# Side-chain chemistry at a minibinder interface with a YlxR domain protein

A surface rich in arginine and lysine poses a particular problem for a binder. Its charges invite acidic partners, but salt bridges compete with water, and the long side chains also offer hydrocarbon to pack against. The target here, a YlxR domain-containing protein from Prochlorococcus, presents such a surface alongside an exposed strand edge. All structures and outcomes below reflect how a predictive model sees the interface, and none was measured in a laboratory.

The target sequence is: MIQQRPVLRICISCRKTYDRKNLLKITKDHKQGIMFHKGMGRSAYICKSNKCYSDSKIKKKLQKALKTFLEPQFIEIFEKEITSYNDYPIEGI

The starting binder, of 91 residues, is: SRKELIKEFLKIAKEVVEKEKEKFPERKAQYYVNLGKNFFVLNGIDKDGIEEYLRSAVIKDGNLIPKPIDPNEYEDEQEEIPFEELLELYL

Here is the predicted structure of the unmutated complex.
């Protein structure tokens, strides 16, 4: 039985390395635009943590990381996605 | 066999990695292969943690079919292995 290696990625918000399963994946899919968790394209990762979700610069960091413009409505869509995870409450900012 | 399919994908992936290094010699990405139950994916990850999808193939009827993975066919359970390490294991 082959021991499974942890899949590691860097959070674009805090710049620390974590197991991918503890990170939110955001992809610019070449067919469907911005997708969460899935997609074939350029991807960036953010901790599933209140501090990183609430990063005031997260939109700018994502635009730079994905090399794409994010519509003004992105913050609302992003907030809807993270509130669907009961295990990751949003701290006030 | 699954080993033979992995070797077949690695031949494809090797060519892709070589072309990426030739096209972008200044980019020092690390390359990884994700081994899913019914698909393989090659990704490049730069030092800033940005992931680029490079190539994939699906397994259908015991054959490897190079094509993008439909989001509906994607599965979370995958083993990720550095490309160079996987290449050494299977050559």
């Amino acid at each position: 039985m082959i021991q499974q290696r942890p899949v590691l990625r860097i959070c674009i918000s805090c710049r620390k390395t974590y197991d991918r399963k503890n990170l939110l994946k955001i992809t610019k899919d070449h067919k469907q635009g911005i997708m969460f968790h899935k997609g074939m394209g350029r991807s960036a990762y953010i901790c599933k943590s209140n501090k990183c979700y609430s990063d005031s610069k997260i939109k700018k960091k994502l635009q730079k990381a994905l090399k794409t413009f994010l519509e003004p409505q992105f913050i609302e869509i992003f907030e809807k996605e993270i509130t669907s995870y009961n295990d990751y409450p949003i701290e006030g900012i | 066999s699954r080993k033979e399919l992995i070797k077949e994908f690695l031949k494809i992936a090797k060519e892709v990695v070589e072309k990426e290094k030739e096209k972008f010699p200044e980019r020092k990405a690390q390359y990884y292969v994700n081994l899913g139950k019914n698909f393989f994916v090659l990704n490049g990850i730069d030092k800033d943690g940005i992931e680029e999808y490079l190539r994939s193939a699906v397994i259908k009827d015991g054959n490897l079919i190079p094509k993008p993975i439909d989001p509906n066919e994607y599965e979370d359970e995958q083993e990720e292995i550095p490309f160079e390490e996987l290449l050494e294991l299977y050559l």

Binder E51 and Y53 initially pair their backbones with target S43 and G41, while binder I50 rests against target R42 and A65. Binder D48, E52 and E85 form salt bridges with target R15, R42 and R5, respectively, and binder E51 and E80 both engage target R9. Every edit is made in the binder, and each design is compared with the reference, meaning the best design so far.

## Design 1: N72D, Q78F and I81V

These edits come out ahead of the starting binder in the prediction. None of the original residues has a steady target contact. The new loop aspartate, D72, forms salt bridges with target R20 and K25, while loop residue F78 grazes target R20 and strand residue V81 grazes target R5. The pose shifts, and binder P68 and D70 reach target M40 and G39. A carboxylate between two basic groups is a plausible source of the gain, although the edits are not separated. All three are carried forward.

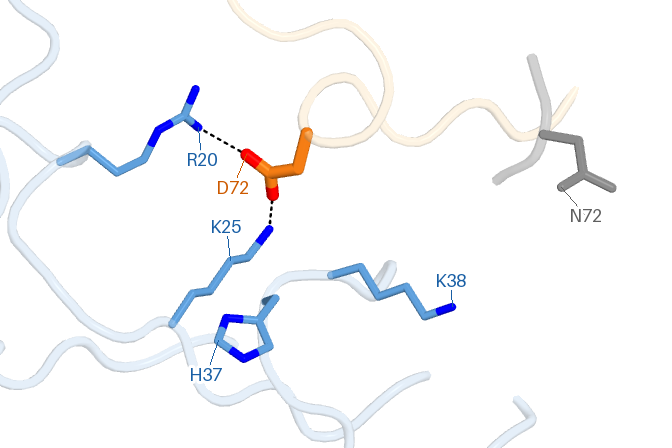
N72D near target R20, K25, H37 and K38, with the old binder laid onto the new pose, the old side chain gray, the new one orange and target residues blue. The close-ups each come from a single predicted structure, whose polar contacts are dashed; the text goes by what most predictions agree on, which may be fewer bonds.

## Design 2: I50M and E51G

This pair is predicted to weaken binding greatly. In the reference, these neighboring strand residues pack against target R42, A65 and Y45, and E51 adds a salt bridge to target R9 and hydrogen bonds to target S43 and Y45. The variant cannot be placed with confidence, so its contacts are unknown. Glycine removes the carboxylate and tends to destabilize strands, which could explain the loss, but methionine may contribute.

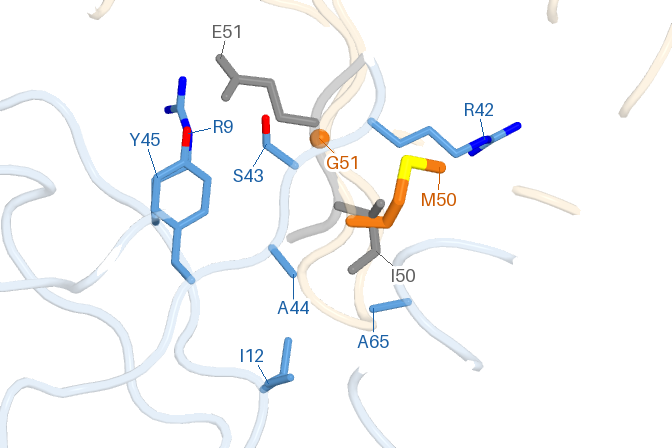
E51G and I50M beside target R9, R42, S43, Y45 and A65.

## Design 3: N34V and E79L

The calculation strongly favors this combination. Strand residue E79 has no steady partner, whereas L79 packs against target I2 and Q4. Binder L89 and Y90 also close on target I2, and F78 settles against target R20. The gain probably reflects a hydrophobic cluster around the target's N-terminal segment. Position 34 lies on another strand and makes no steady contact either way, though valine could help the fold. This design becomes the reference.

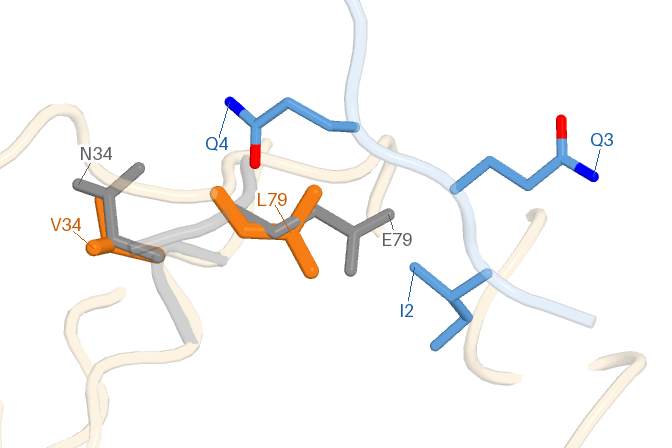
E79L and N34V, shown with target I2, Q3 and Q4.

## Design 4: V16I, E52Y and P68E

Together, these edits score below the reference. Strand residue 52 still packs against target R42 as tyrosine but gives up its salt bridge. In the loop, E68 keeps proline's contact with target M40 and adds a hydrogen bond to target H30 and a salt bridge to target K31. Helix position 16 remains without a target partner. The new polar contacts may not repay the loss of an established charge pair and of proline's rigidity.

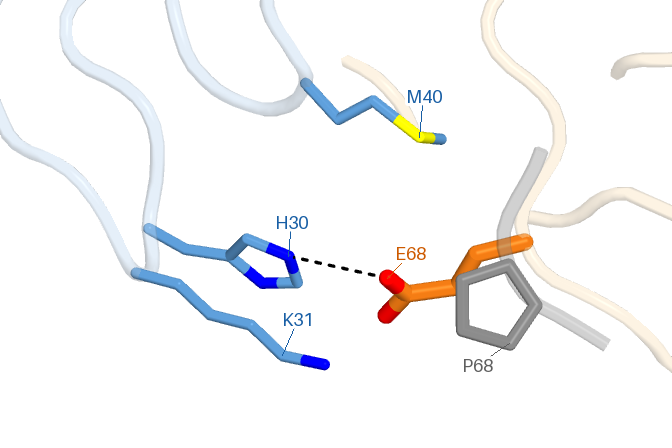
P68E with target H30, K31 and M40.

## Design 5: E52Y, R55S and L89E

This set is expected to hurt. Y52 again packs against target R42 without a salt bridge, and strand position 55 has no steady contact before or after. In the C-terminal helix, E89 only brushes target M1 and I2, where leucine packs against the latter, and binder Y90 loses that isoleucine too. A charge at the edge of the hydrophobic cluster may loosen it, compounding the change at position 52.

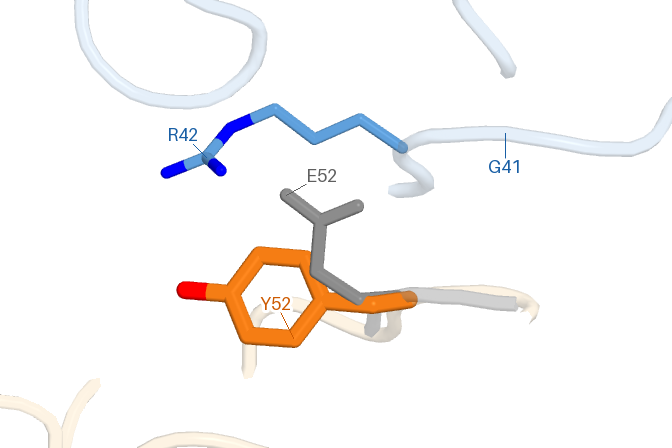
E52Y next to target G41 and R42.

## Design 6: D70E, D72Q and E85Q

The prediction puts this design far behind. Loop residue D70 hydrogen-bonds to the backbone of target G39 and packs against target G39 and M40, but the longer E70 holds no steady contact. Q72 loses the salt bridges to target R20 and K25. Helix residue Q85 trades a salt bridge with target R5 for a hydrogen bond to the backbone of target Q3. Both charge and reach seem to matter, though their shares cannot be assigned.

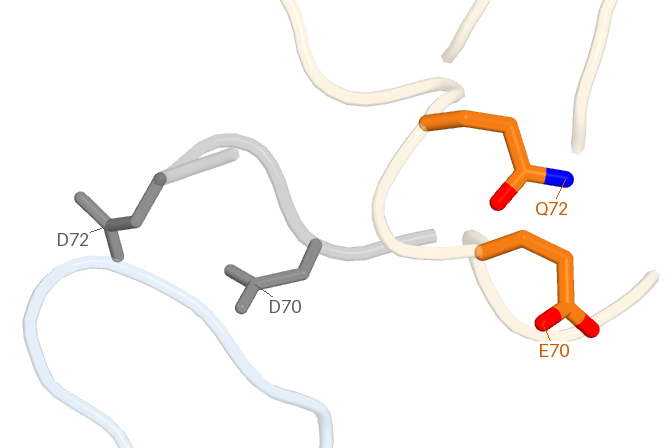
D70E and D72Q, with the old binder laid onto the new pose and no target residue near enough to draw.

## Design 7: R27Y, K47E and E84K

The calculation disfavors these edits. Loop residue Y27 removes a positive charge from the vicinity of target R42. In another loop, K47 only skims target I10 and R15, whereas E47 makes a backbone hydrogen bond to target R15. Helix position 84 has no steady contact in either form. These changes look harmless or useful, so the contacts do not explain the result.

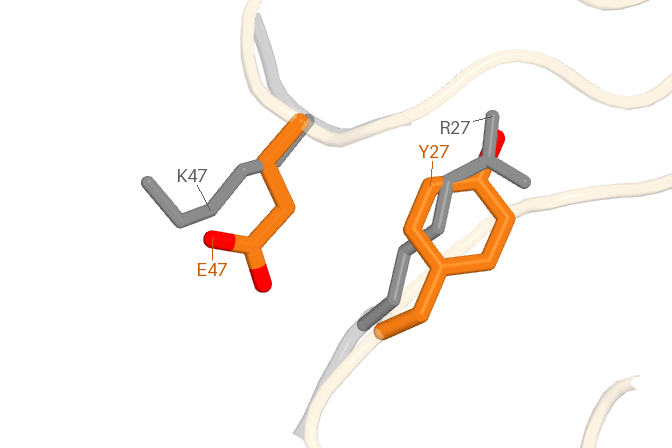
K47E and R27Y, with no target residue close enough to appear.

## Design 8: I50L, E77K and L79Y

A large weakening of binding is predicted. In the reference, I50 packs against target R42 and A65, L79 packs against target I2 and Q4, and loop residue E77 lies just within reach of target K21. No reliable pose emerges for the variant. Reshaping two packing residues while placing a lysine near another lysine could be too disruptive, but no individual cause can be identified.

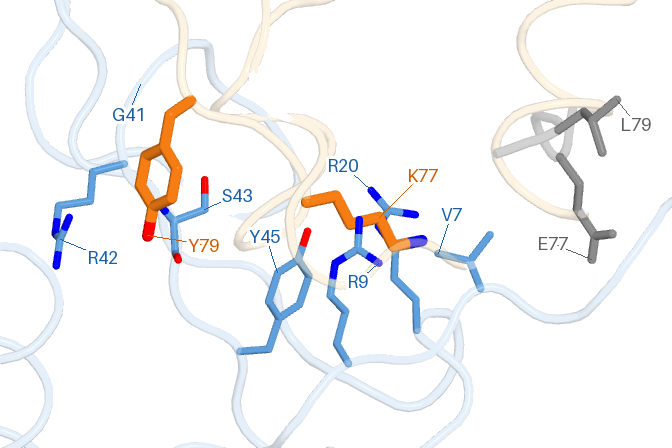
L79Y and E77K, with the variant laid onto the earlier design's pose, near target V7, R9, R20, R42 and Y45.

## Design 9: F24K and P68E

This pair scores far below the reference. E68 once more reaches target H30 and K31 while retaining proline's contact with target M40, and binder F78 loses its packing against target R20. Loop position 24 has no steady target contact with either side chain. The contacts hardly account for so large a drop, which may instead reflect the importance of phenylalanine or proline to the binder's own shape.

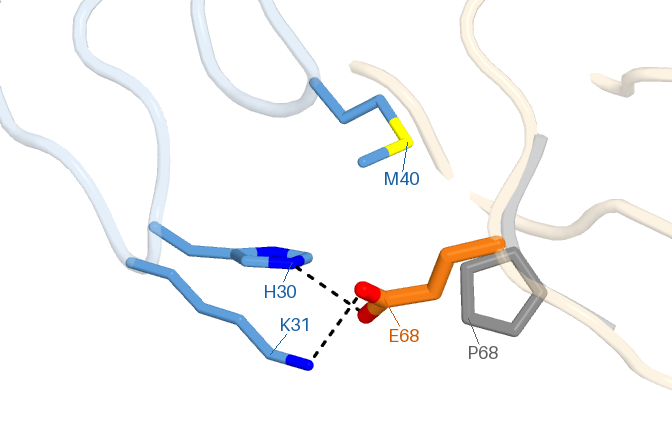
P68E alongside target H30, K31 and M40.

## Design 10: E52Y and I69V

These edits are expected to hurt considerably. Y52 packs against target R42 and now hydrogen-bonds to it, but the salt bridge is gone. Loop position 69 makes only marginal contact with target M40 as either residue, and binder F78 slips from target R20. The recurring losses with E52Y suggest that this arginine prefers a carboxylate, although the edit never appears alone.

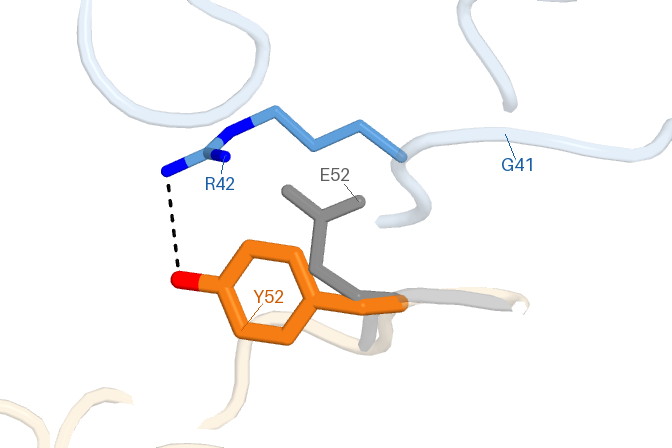
E52Y facing target G41 and R42.

## Design 11: L79E and E85L

Here the variant comes out behind in the prediction. Returning position 79 to glutamate keeps contact with target I2 but drops target Q4, and binder L89 and Y90 both let go of target I2. L85 loses the salt bridge to target R5 and finds no replacement. The pattern suggests that leucine at 79 organizes the cluster, while position 85 is better served by an acid.

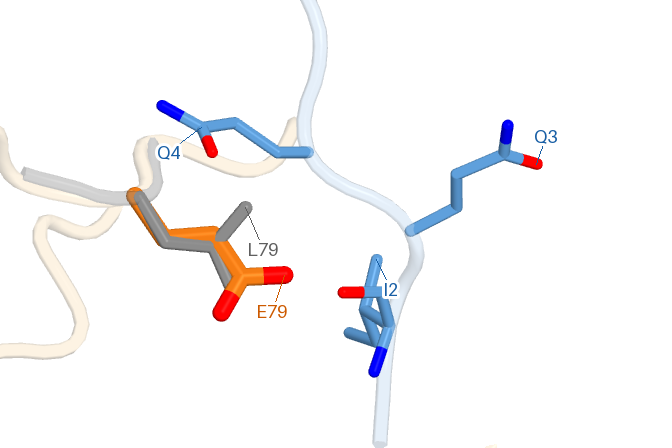
L79E with target I2, Q3 and Q4.

## Design 12: Y53P, F78Q and L89E

The calculation heavily disfavors this combination. P53 still packs against target M40 and G41, but proline has no amide hydrogen, and the backbone hydrogen bond to target G41 disappears. Q78 only grazes target Q4 and R20, giving up phenylalanine's packing, while E89 stays against target I2. The pose shifts, and binder D70 loses its bond to target G39. Broken strand pairing is a likely contributor.

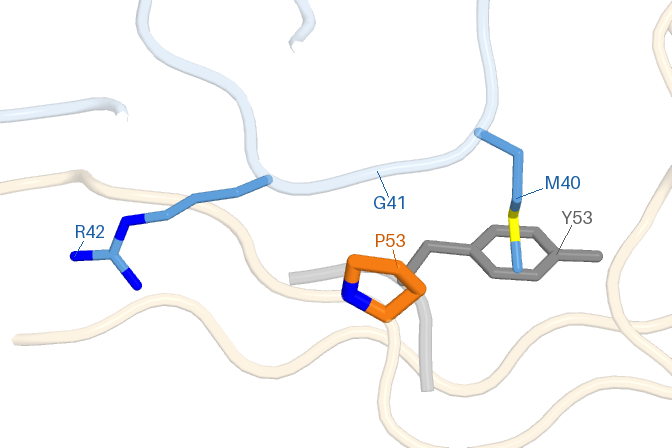
Y53P beside target M40, G41 and R42.

## Design 13: I50V and E73K

This pair is predicted to weaken binding. V50 preserves isoleucine's contacts with target R42 and A65. Loop residue E73 packs against target K38 and forms a salt bridge with it, whereas K73 scarcely reaches it. Binder F78 also loses target R20. The charge reversal is the more likely cause, since it replaces attraction with repulsion.

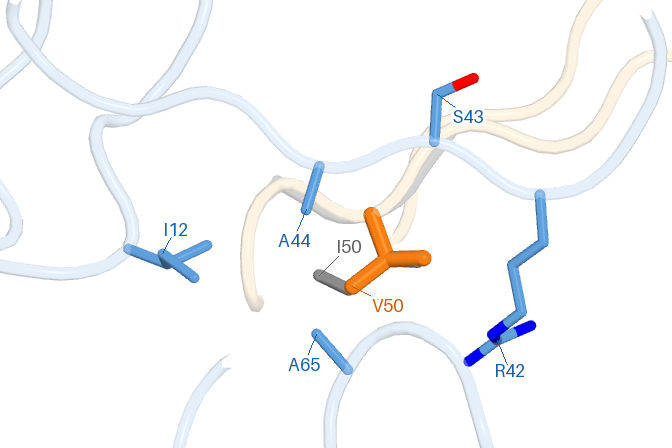
I50V among target I12, R42, S43, A44 and A65.

## Design 14: I50T, D72E and F78A

The design falls far behind in the prediction. T50 retains contact with target A65 but hydrogen-bonds to target R42 in place of packing against it. E72 still touches target K38 yet loses both of aspartate's salt bridges, and A78 no longer reaches target R20. Binder D46 gains a salt bridge to target R42 as binder D48 loses one to target R15. Since glutamate keeps the charge, position 72 appears to depend on side-chain length too.

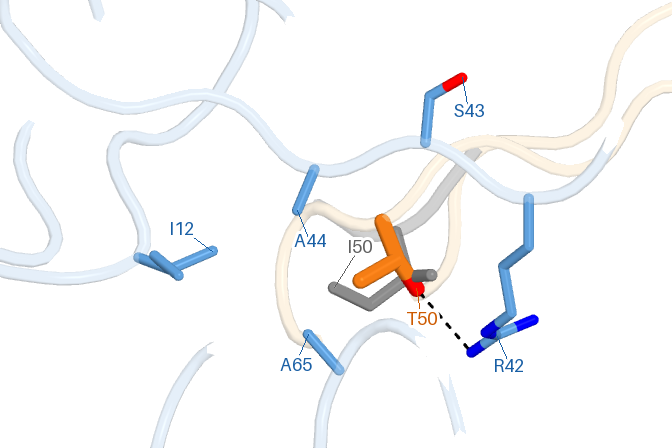
I50T among target I12, R42, S43, A44 and A65.

## Design 15: D70N and L79Y

These edits score well below the reference. N70 hydrogen-bonds to the backbone of target H37, abandoning aspartate's contacts with target G39 and M40, and binder D72 loses its packing against target K38. Y79 keeps target Q4 but loses target I2. Despite new contacts from binder D46 and F78, disturbing both the acidic loop and the hydrophobic cluster seems costly.

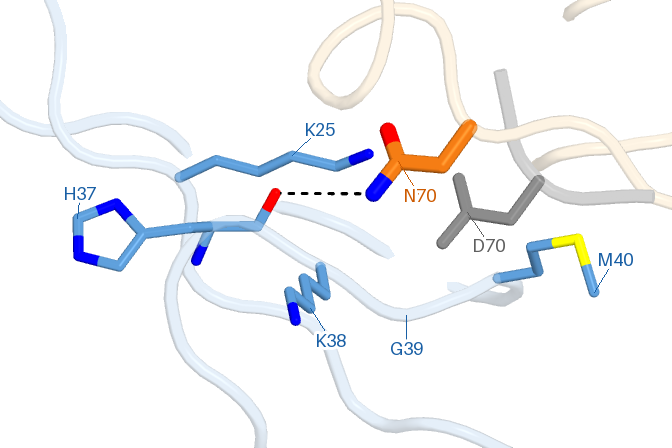
D70N near target K25, H37, K38, G39 and M40.

## Design 16: L79Y and L89E

The expected effect of this pair is to hurt. Y79 again packs against target Q4 without reaching target I2. E89 maintains leucine's contact with that isoleucine, but binder Y90 loses it, and binder F78 leaves target R20. A bulky ring and a carboxylate probably enclose the isoleucine less well than two leucines do.

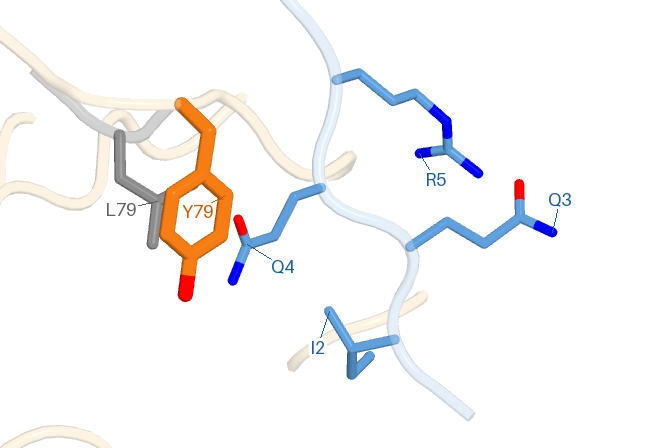
L79Y with target I2, Q3, Q4 and R5.

## Design 17: I50V and I59V

The calculation places this design about level with the reference, which is retained. V50 packs against target R42 and A65 as isoleucine does, and strand position 59 has no steady target contact in either form. Valine thus seems tolerated at position 50, supporting the inference that E73K drives the loss in design 13.

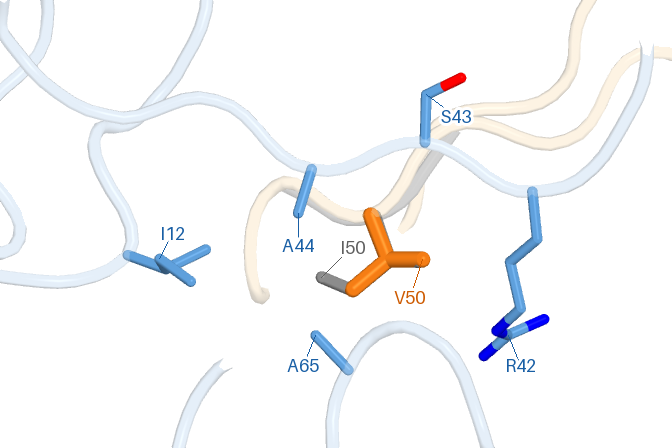
I50V surrounded by target I12, R42, S43, A44 and A65.

## What the target asks of a binder

Design 3 is the best overall, carrying N34V, N72D, Q78F, E79L and I81V. It scores far above the starting binder, and its interface is predicted with confidence.

Its sequence is: SRKELIKEFLKIAKEVVEKEKEKFPERKAQYYVVLGKNFFVLNGIDKDGIEEYLRSAVIKDGNLIPKPIDPDEYEDEFLEVPFEELLELYL

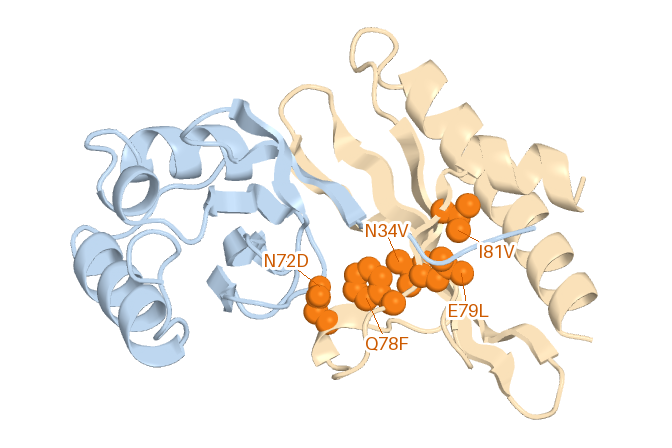
The whole final complex, with the target pale blue, the binder pale orange and side chains that differ from the start as orange spheres.

The predictions favor a binder strand that pairs with target G41 and S43 through E51 and Y53, preceded by isoleucine or valine at position 50. Around it, they favor acids matched to particular target partners: binder E51 and E80 to R9, D48 to R15, E52 to R42, E73 to K38 and E85 to R5. Short aspartates appear to suit binder positions 70 and 72, the first meeting the backbone of target G39 and the second bridging target R20 and K25. Nonpolar packing completes the interface, with binder P68 on target M40, F78 on target R20, and L79, L86, L89 and Y90 around target I2.

Most edits are tested in groups, so the individual cautions remain inferences. The predictions argue against glycine or proline in the pairing strand, neutralizing or reversing the paired acids, lengthening the aspartates at 70 and 72, and placing charge or tyrosine in the leucine positions around target I2. They also suggest keeping proline at binder position 68, where added polar contacts bring no computed advantage.